Biochemist: The target is a plant ornithine aminotransferase, or possibly one domain of it: MHKLSLDISQFYRSAQLGQELRHHLLKIQQQYPNYIREVQGRGLFNAVELNSKNLCPISAYDICLQLKERVLAKPTHDTIIRLTPPLSISLDELQEASKALSDVLEHDLPKMQKAKPEHVSPTSSNICDRCIE

The starting antibody Fv is: VH: EVQLQESGPSLVKPSQTLSLTCSVTGDSVTFGSWSWIRKFPGNKLEYMGYINYSGKTDYHPSLKSRISITRDTSKNQYYLQLNSVTTEDTATYYCARRPLDYWGQGTSVTVSS VL: DIVLTQSPATLSVTPGDSVSLSCRASQSVLNNLHWYQQKSHESPRLLIKYAKYLQSGIPSRFSGSGSGTDFTLSINSVETEDFGMYFCQQSFDDPYTFGGGTKLEIK

A model of the two together, with the target as the first chain:
Amino acid sequence: MHKLSLDISQFYRSAQLGQELRHHLLKIQQQYPNYIREVQGRGLFNAVELNSKNLCPISAYDICLQLKERVLAKPTHDTIIRLTPPLSISLDELQEASKALSDVLEHDLPKMQKAKPEHVSPTSSNICDRCIE
Amino acid sequence: EVQLQESGPSLVKPSQTLSLTCSVTGDSVTFGSWSWIRKFPGNKLEYMGYINYSGKTDYHPSLKSRISITRDTSKNQYYLQLNSVTTEDTATYYCARRPLDYWGQGTSVTVSS
Amino acid sequence: DIVLTQSPATLSVTPGDSVSLSCRASQSVLNNLHWYQQKSHESPRLLIKYAKYLQSGIPSRFSGSGSGTDFTLSINSVETEDFGMYFCQQSFDDPYTFGGGTKLEIK
């Protein structure tokens, strides 16, 4: 009996859960193509590239804060959300993360944009790079 | 294929409660957000509110004191309750999935003595 | 409330014509503007979301443009099945609101 059978089982679980996560992320991109430019990843390592022009002034960091503890997500730069759940994640937890992201994009993001439209100061120091052009 | 269908009474008396059901197939009410919209005589559309995947609700401010949106995840249904109706609540009521990409057929409700 | 003003109120055309329908918002909605078609005795059908993104299953003769306060729905070569009501809707600010509609009718 080879020890490879245990490693193979963990590999198939990671691939299955990752495929489920990516399926949900692609559905979210289809629903919100103005906010999500690209979904990338393999296994449980997935990333969502945001369309920063349409999110201005909201960054990936702001979205991750709105997601709170419900989603194992980290911002990379201002435009990328990494979704790297542990191998121990349950299907229910994975679905909850997807549902939370969809809810933030649908309901919270416009409110965040309204609440954060900085009154332009006499200087342009408060203008986000991604919003120019 | 996502389908939504409204059901409930077509006639309600003033001061009573209007109760409607939306039955959903092809998707789960535990994902995304689920809305009620009404169309008044004269083609005016009003967004009434929604219930999201976690059961959180948000309502049109003018309705907040008398509207309730709830769900039953085991039946894959969500509900509208509108209390203390008047003749001005006469409308066609629609359930719809956010971002309003799938709508029910609509149910005509008349509020009359 | 954000008011959406649609113009013209009625547009009479012959099948094969190309048309544009206008929606103007009382304040910026960024790109949070959506277009619906509603025919007699039917529910609304989503055509365009977020100003310019064509909904799955909608013919490519429909397109959307604009941002901020001025938005346009375009129909290239109108077909007989396109006659009916067209509504815009904003999802930027509470309460969400709809325009008064444009009736597209046969000339």
């Amino acid at each position: 009996m080879h020890k490879l059978s245990l490693d193979i089982s963990q590999f198939y679980r990671s691939a299955q859960l990752g495929q489920e996560l990516r399926h949900h992320l692609l559905k979210i991109q289809q629903q919100y193509p103005n906010y999500i430019r690209e979904v990338q990843g393999r296994g449980l390592f997935n990333a969502v590239e945001l369309n920063s022009k349409n999110l201005c002034p909201i960054s990936a960091y702001d979205i991750c804060l709105q997601l709170k503890e419900r989603v194992l997500a980290k911002p990379t730069h201002d435009t990328i959300i990494r979704l790297t759940p542990p191998l121990s994640i349950s299907l229910d937890e994975l679905q909850e993360a997807s549902k939370a992201l969809s809810d933030v994009l649908e309901h919270d993001l416009p409110k965040m944009q309204k609440a954060k439209p900085e009154h332009v100061s006499p200087t342009s120091s408060n203008i986000c790079d991604r919003c120019i052009e | 294929e996502v389908q939504l269908q409204e059901s409930g009474p077509s006639l309600v008396k003033p001061s009573q409660t209007l109760s409607l059901t939306c039955s959903v197939t092809g998707d789960s009410v535990t994902f995304g957000s689920w809305s009620w919209i009404r169309k008044f005589p004269g083609n005016k559309l009003e967004y009434m509110g929604y219930i999201n995947y976690s059961g959180k609700t948000d309502y049109h401010p003018s309705l907040k004191s008398r509207i309730s949106i709830t769900r039953d995840t085991s039946k894959n249904q969500y509900y509208l309750q509108l209390n203390s109706v008047t003749t001005e609540d006469t409308a066609t009521y629609y359930c719809a999935r956010r971002p309003l990409d799938y709508w029910g057929q609509g149910t005509s409700v008349t509020v009359s003595s | 409330d954000i008011v959406l003003t649609q113009s013209p109120a009625t547009l009479s055309v012959t099948p094969g014509d190309s048309v544009s329908l206008s929606c103007r918002a009382s304040q910026s909605v960024l790109n949070n503007l959506h277009w619906y078609q509603q025919k007699s005795h039917e529910s609304p059908r989503l055509l365009i979301k977020y100003a310019k993104y064509l909904q799955s299953g909608i013919p490519s003769r429909f397109s959307g443009s604009g941002s901020g306060t001025d938005f346009t729905l375009s129909i290239n070569s109108v077909e007989t099945e396109d006659f009916g009501m067209y509504f815009c809707q904003q999802s930027f600010d509470d309460p969400y609101t709809f325009g008064g509609g444009t009736k597209l009718e046969i000339k």

How does it sit?

Structural biologist: Every structure and outcome here is computed, with no experiment behind it. H: and L: mark the heavy and light chains, each numbered sequentially, and unprefixed residues are the target's. The heavy chain lies against helices bearing H24, K27 and K99 through H107. The light chain covers the Y32 to Y35 loop and the helical stretch from P110 to K114.

Biochemist: The first candidate is L:L30D, in CDR-L1, where the leucine rests against Q113. Does it improve binding, or is it a liability?

Structural biologist: It's a serious predicted liability, with no reliable pose. A short carboxylate probably cannot replace leucine's nonpolar contact.

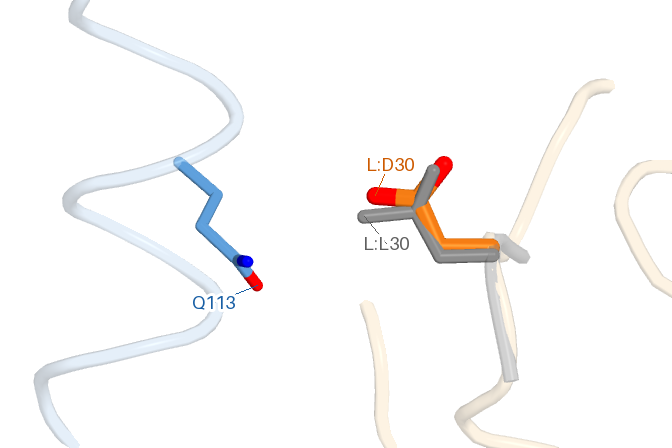
L:L30D beside Q113, with the old side chain gray, the new one orange and the target blue. Throughout, dashed lines are the polar contacts of just the one model drawn; the text counts only contacts that most of the models share.

Biochemist: L:S91 in CDR-L3 grazes P110. Does L:S91I leave affinity intact?

Structural biologist: No, predicted affinity drops sharply and the placement becomes uncertain. So faint a contact doesn't explain that, though a branched side chain may crowd the loop.

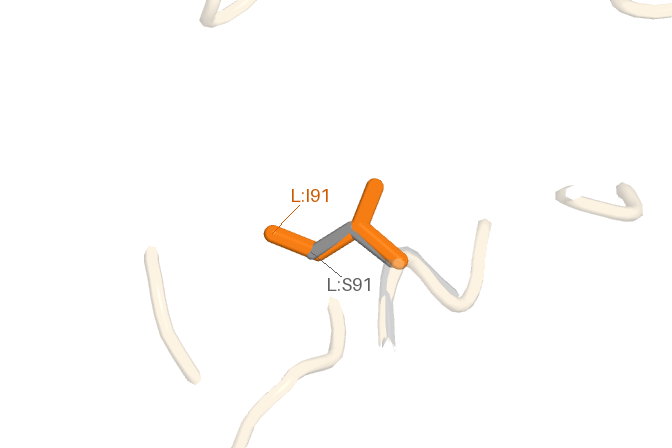
L:S91I, with no target residue near enough to draw.

Biochemist: L:Y50 in CDR-L2 lies against Y32, N34 and Y35. Evaluate L:Y50I.

Structural biologist: Computed affinity decreases greatly, and no convincing complex forms. Isoleucine likely cannot span that loop as a broad ring does.

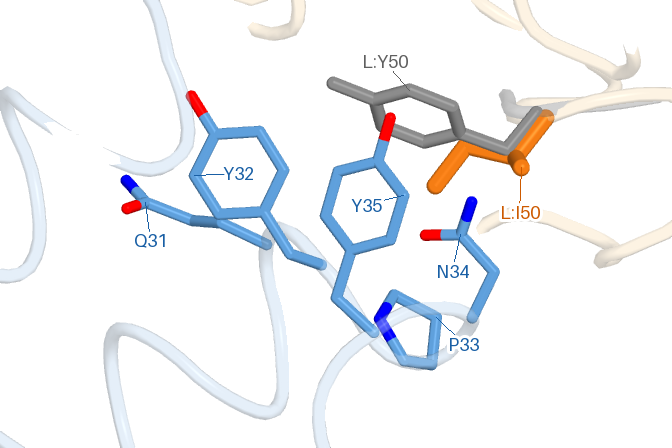
L:Y50I with target residues Q31 through Y35.

Biochemist: H:Y53 in CDR-H2 hydrogen-bonds to R70 and contacts K99, A100 and D103. How would binding shift with H:Y53L?

Structural biologist: It is predicted to weaken greatly, with no settled pose. Leucine lacks both the hydroxyl and the flat face for lying along the helix, and either could matter.

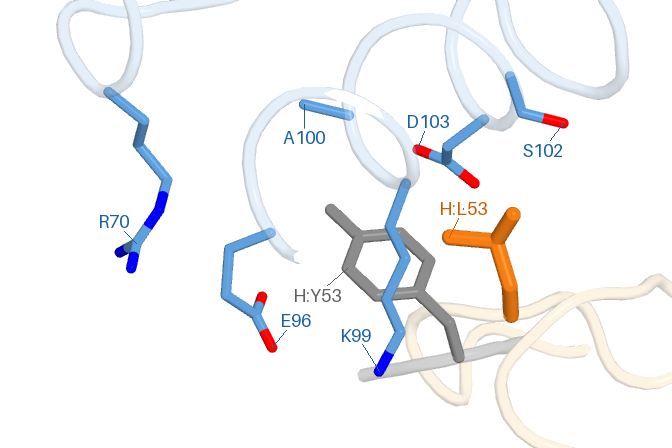
H:Y53L among R70, E96, K99, A100 and D103.

Biochemist: H:D58, also in CDR-H2, has no steady target contact. Does H:D58K reduce affinity?

Structural biologist: Yes, modelled affinity decreases. The lysine touches and hydrogen-bonds to H107, but the pose shifts. New contacts with S102, D103 and Y32 apparently don't repay what is lost: H:S33's bond to H107, H:T30's backbone bond to K99 and H:F31's packing on K99.

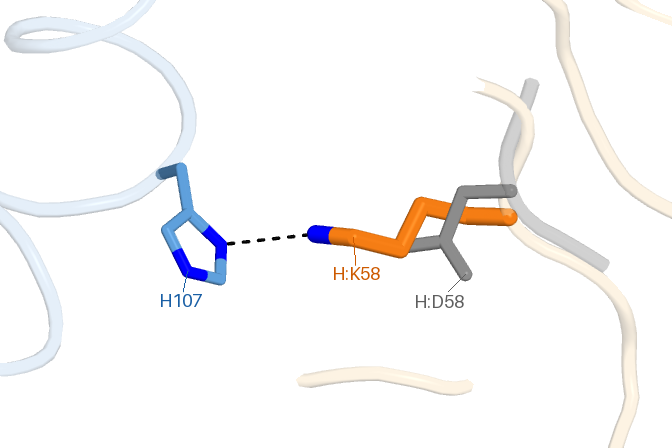
H:D58K near H107, with the old binder overlaid on the new pose.

Biochemist: L:D93 in CDR-L3 lies against K114 and forms a salt bridge with it. Is L:D93S an improvement or a liability?

Structural biologist: A major predicted liability, leaving no dependable pose. Serine has no charge to offer K114, which suggests that pairing helps anchor the light chain.

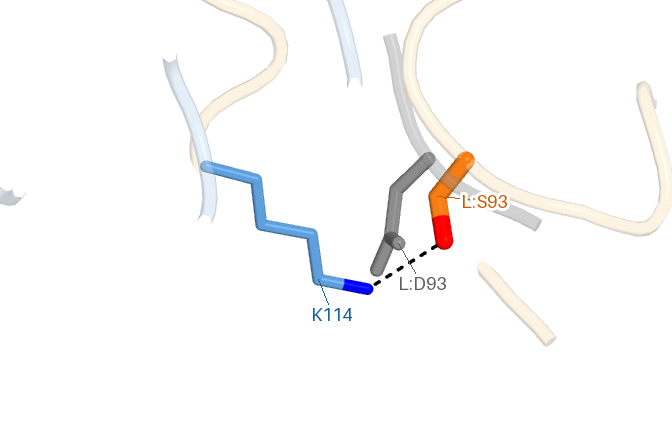
L:D93S next to K114.

Biochemist: H:S54 in CDR-H2 makes no consistent contact. Does H:S54R leave affinity intact?

Structural biologist: Predicted affinity actually increases, so this becomes the working design. The arginine sits near R70, a like charge, which hardly explains the gain. The benefit may be indirect, since neighboring H:Y53 gains a hydrogen bond to E96, although H:F31 loses contact with H24.

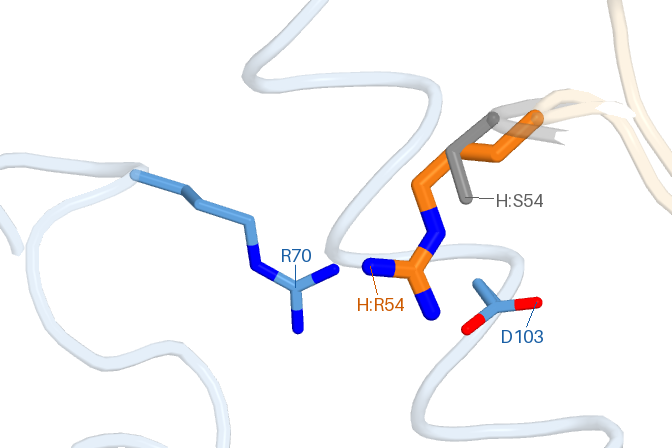
H:S54R with R70 and D103.

Biochemist: H:P99 in CDR-H3 rests on Y32, and L:N32 in CDR-L1 hydrogen-bonds to Y35. Evaluate H:P99N with L:N32Y.

Structural biologist: Computed affinity falls steeply, and the pose is unresolved. Losing proline may loosen its loop, or tyrosine may be too large beside Y35. The pair doesn't tell us which.

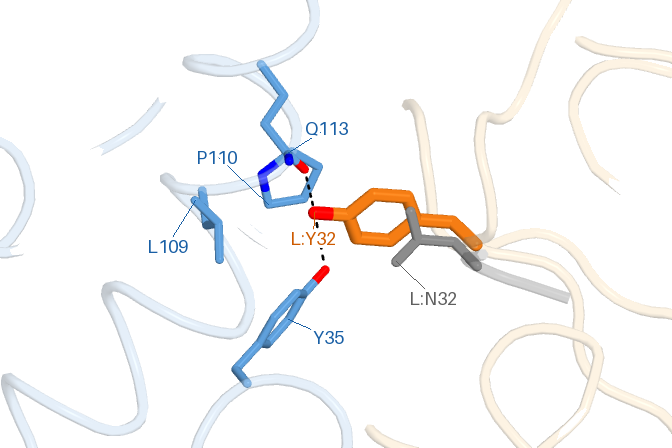
L:N32Y with Y35, L109, P110 and Q113.

Biochemist: L:N31 in CDR-L1 hydrogen-bonds to N54. L:D94 in CDR-L3 began paired with K111 but has no steady contact in the working design. How would binding shift with L:N31Q and L:D94E?

Structural biologist: It is expected to strengthen, and both mutations carry forward. The glutamine packs against N54 and bonds to its backbone, the glutamate just brushes K111, and H:F31 picks up K27. Each side chain keeps its chemistry and gains a methylene, so reach may help, but neither can take the credit alone.

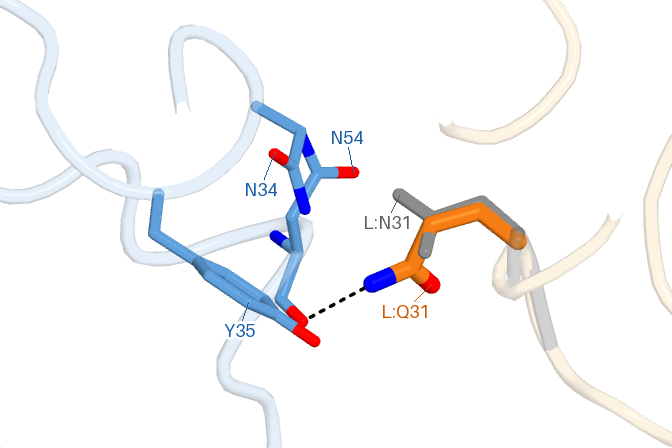
L:N31Q with N34, Y35 and N54.

Biochemist: L:Y96 in CDR-L3 lightly touches E106 and H107. Does L:Y96L reduce affinity?

Structural biologist: No, modelled affinity increases, and the leucine joins the working design. It makes no lasting target contact itself, but H:R98 now lies against H107. Removing the ring may give that arginine room.

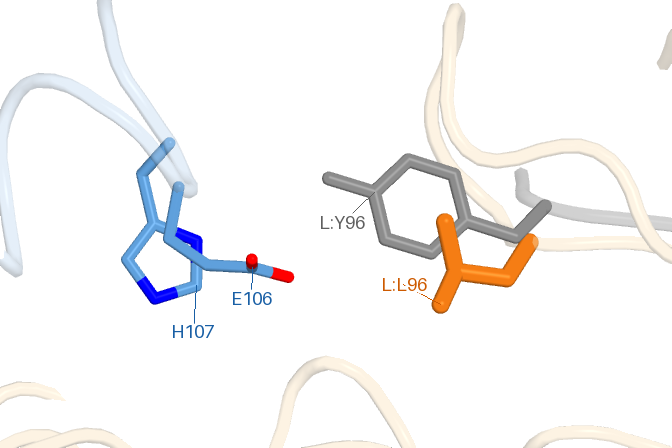
L:Y96L near E106 and H107.

Biochemist: L:Y53 in CDR-L2 covers P33 and N34, while L:S91 still skims P110. Do L:Y53K and L:S91D together help or hurt?

Structural biologist: They're a predicted liability. The lysine keeps P33 but gives up N34, and the aspartate lands near the like-charged E106. Either could outweigh the packing H:Y53 gains on E96.

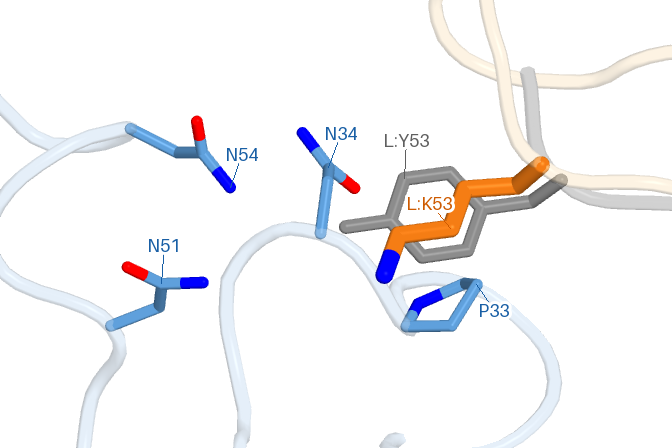
L:Y53K with P33, N34, N51 and N54.

Biochemist: Return to L:Y50, against Y32, N34 and Y35, and L:D93, paired with K114. Does L:Y50R with L:D93N leave affinity intact?

Structural biologist: No, predicted affinity drops a long way, with no credible pose. The aromatic ring and the negative charge disappear together. That fits the earlier single mutations at these sites, though the blame can't be divided.

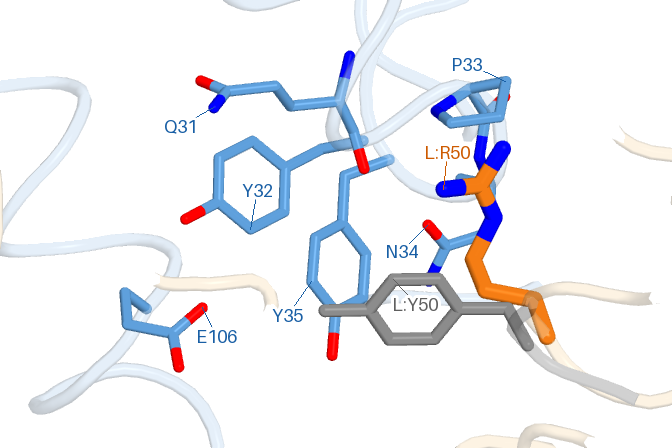
L:Y50R with Q31 through Y35 and E106, the variant overlaid on the earlier design's pose.

Biochemist: H:S33 in CDR-H1 and H:Y50 in CDR-H2 both hydrogen-bond to H107, and the tyrosine also leans on it. Evaluate H:S33W with H:Y50E.

Structural biologist: Computed affinity decreases greatly, despite several new contacts. The tryptophan bonds to D103 and packs against it and H107. The glutamate, H:D58 and L:E94 all bond to H107, and L:E94 pairs with K111. However, H:N52 loses D103, and H:F31 loses I28 and S102. Added bulk or clustered acids may be disturbing the original fit.

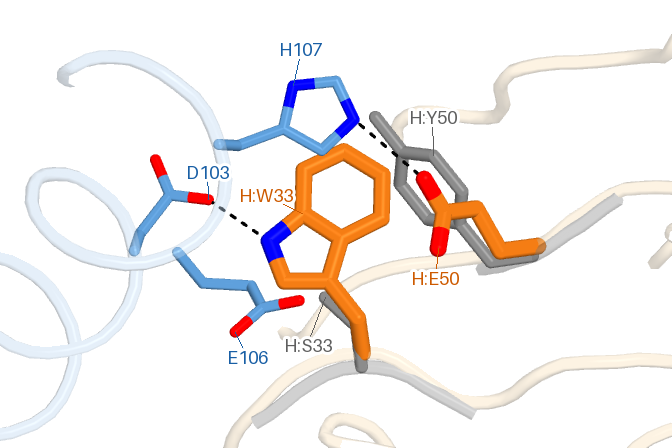
H:S33W and H:Y50E with D103, E106 and H107.

Biochemist: H:F31 in CDR-H1 now nestles among H24, K27, I28, S98, K99 and S102, and L:Y50 still spans Y32, N34 and Y35. How would binding shift with H:F31R and L:Y50H?

Structural biologist: It is predicted to weaken. The arginine packs only on H24 and K99, with a hydrogen bond to S98. The histidine touches and bonds to N34 but loses both tyrosines. Polar bonds seem a poor trade for broad packing, although neither mutation is isolated.

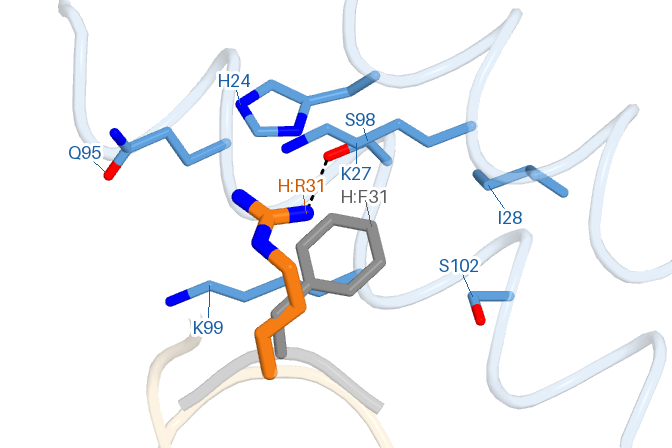
H:F31R among H24, K27, I28, S98, K99 and S102.

Biochemist: H:R97 in CDR-H3 sits close to K27, another positive charge. Does H:R97W reduce affinity?

Structural biologist: Yes, modelled affinity decreases. The tryptophan finds no stable partner. Contacts with Q31 and E106 appear elsewhere, but H:T30 loses its backbone bond to K99, H:Y53 loses its bond to E96, and a salt bridge H:R54 has by now formed with E96 breaks. The arginine may help position the heavy-chain loops despite its awkward neighbor.

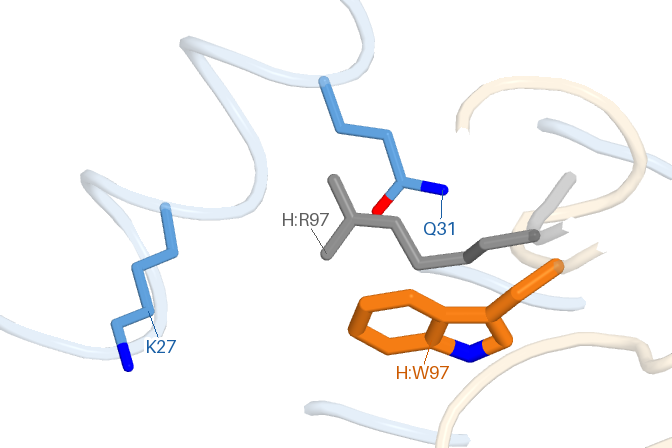
H:R97W near K27 and Q31.

Biochemist: L:D93 still lies against K114 in its salt bridge. Is L:D93R an improvement or a liability?

Structural biologist: A predicted liability. The arginine still packs against K114, but repulsion replaces attraction. As with serine and asparagine, the missing negative charge is the likely problem.

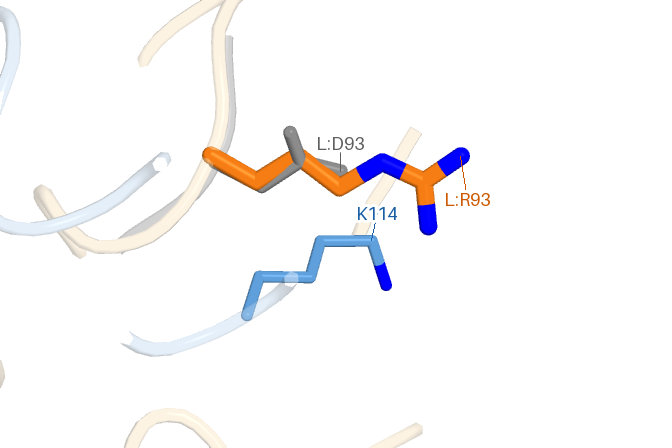
L:D93R beside K114.

Biochemist: Which design comes out best overall?

Structural biologist: The one carrying H:S54R, L:N31Q, L:D94E and L:Y96L. Its predicted binding is far better than the starting design's, and its modelled interface is confident. Its sequence is: VH: EVQLQESGPSLVKPSQTLSLTCSVTGDSVTFGSWSWIRKFPGNKLEYMGYINYRGKTDYHPSLKSRISITRDTSKNQYYLQLNSVTTEDTATYYCARRPLDYWGQGTSVTVSS VL: DIVLTQSPATLSVTPGDSVSLSCRASQSVLQNLHWYQQKSHESPRLLIKYAKYLQSGIPSRFSGSGSGTDFTLSINSVETEDFGMYFCQQSFDEPLTFGGGTKLEIK

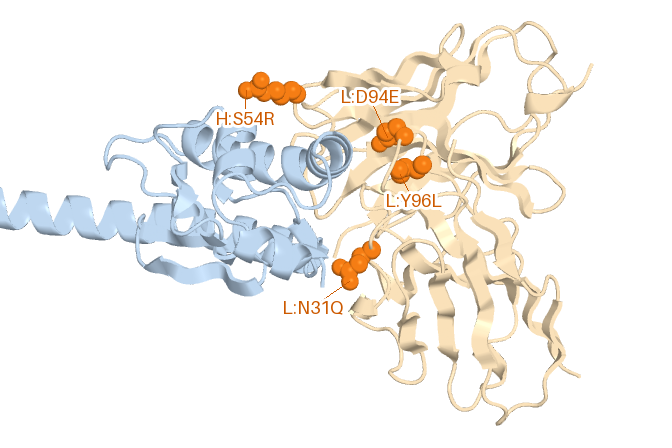
The final complex, target pale blue and binder pale orange, with side chains that differ from the start as orange spheres.

Biochemist: So what does this target want from a binder?

Structural biologist: The predictions favor broad aromatic contacts: H:Y53 along K99, A100 and D103, L:Y50 across the Y32 to Y35 loop, and probably H:F31 between the helices and L:Y53 over P33. They favor a nonpolar L:L30 against Q113 and an acid at L:D93 for K114. The best design also pairs H:D27 with K27, H:R98 with E106 and H:R54 with E96, and keeps H:S33 and H:Y50 bonded to H107.

The predicted gains come from positions with little or no contact, or from modest lengthening, with those anchors retained. The predictions argue against giving up the anchoring rings, neutralizing or reversing L:D93, and putting bulk or acid at L:S91. They also caution against adding a contact, or removing a like charge such as H:R97, when doing so costs established bonds elsewhere.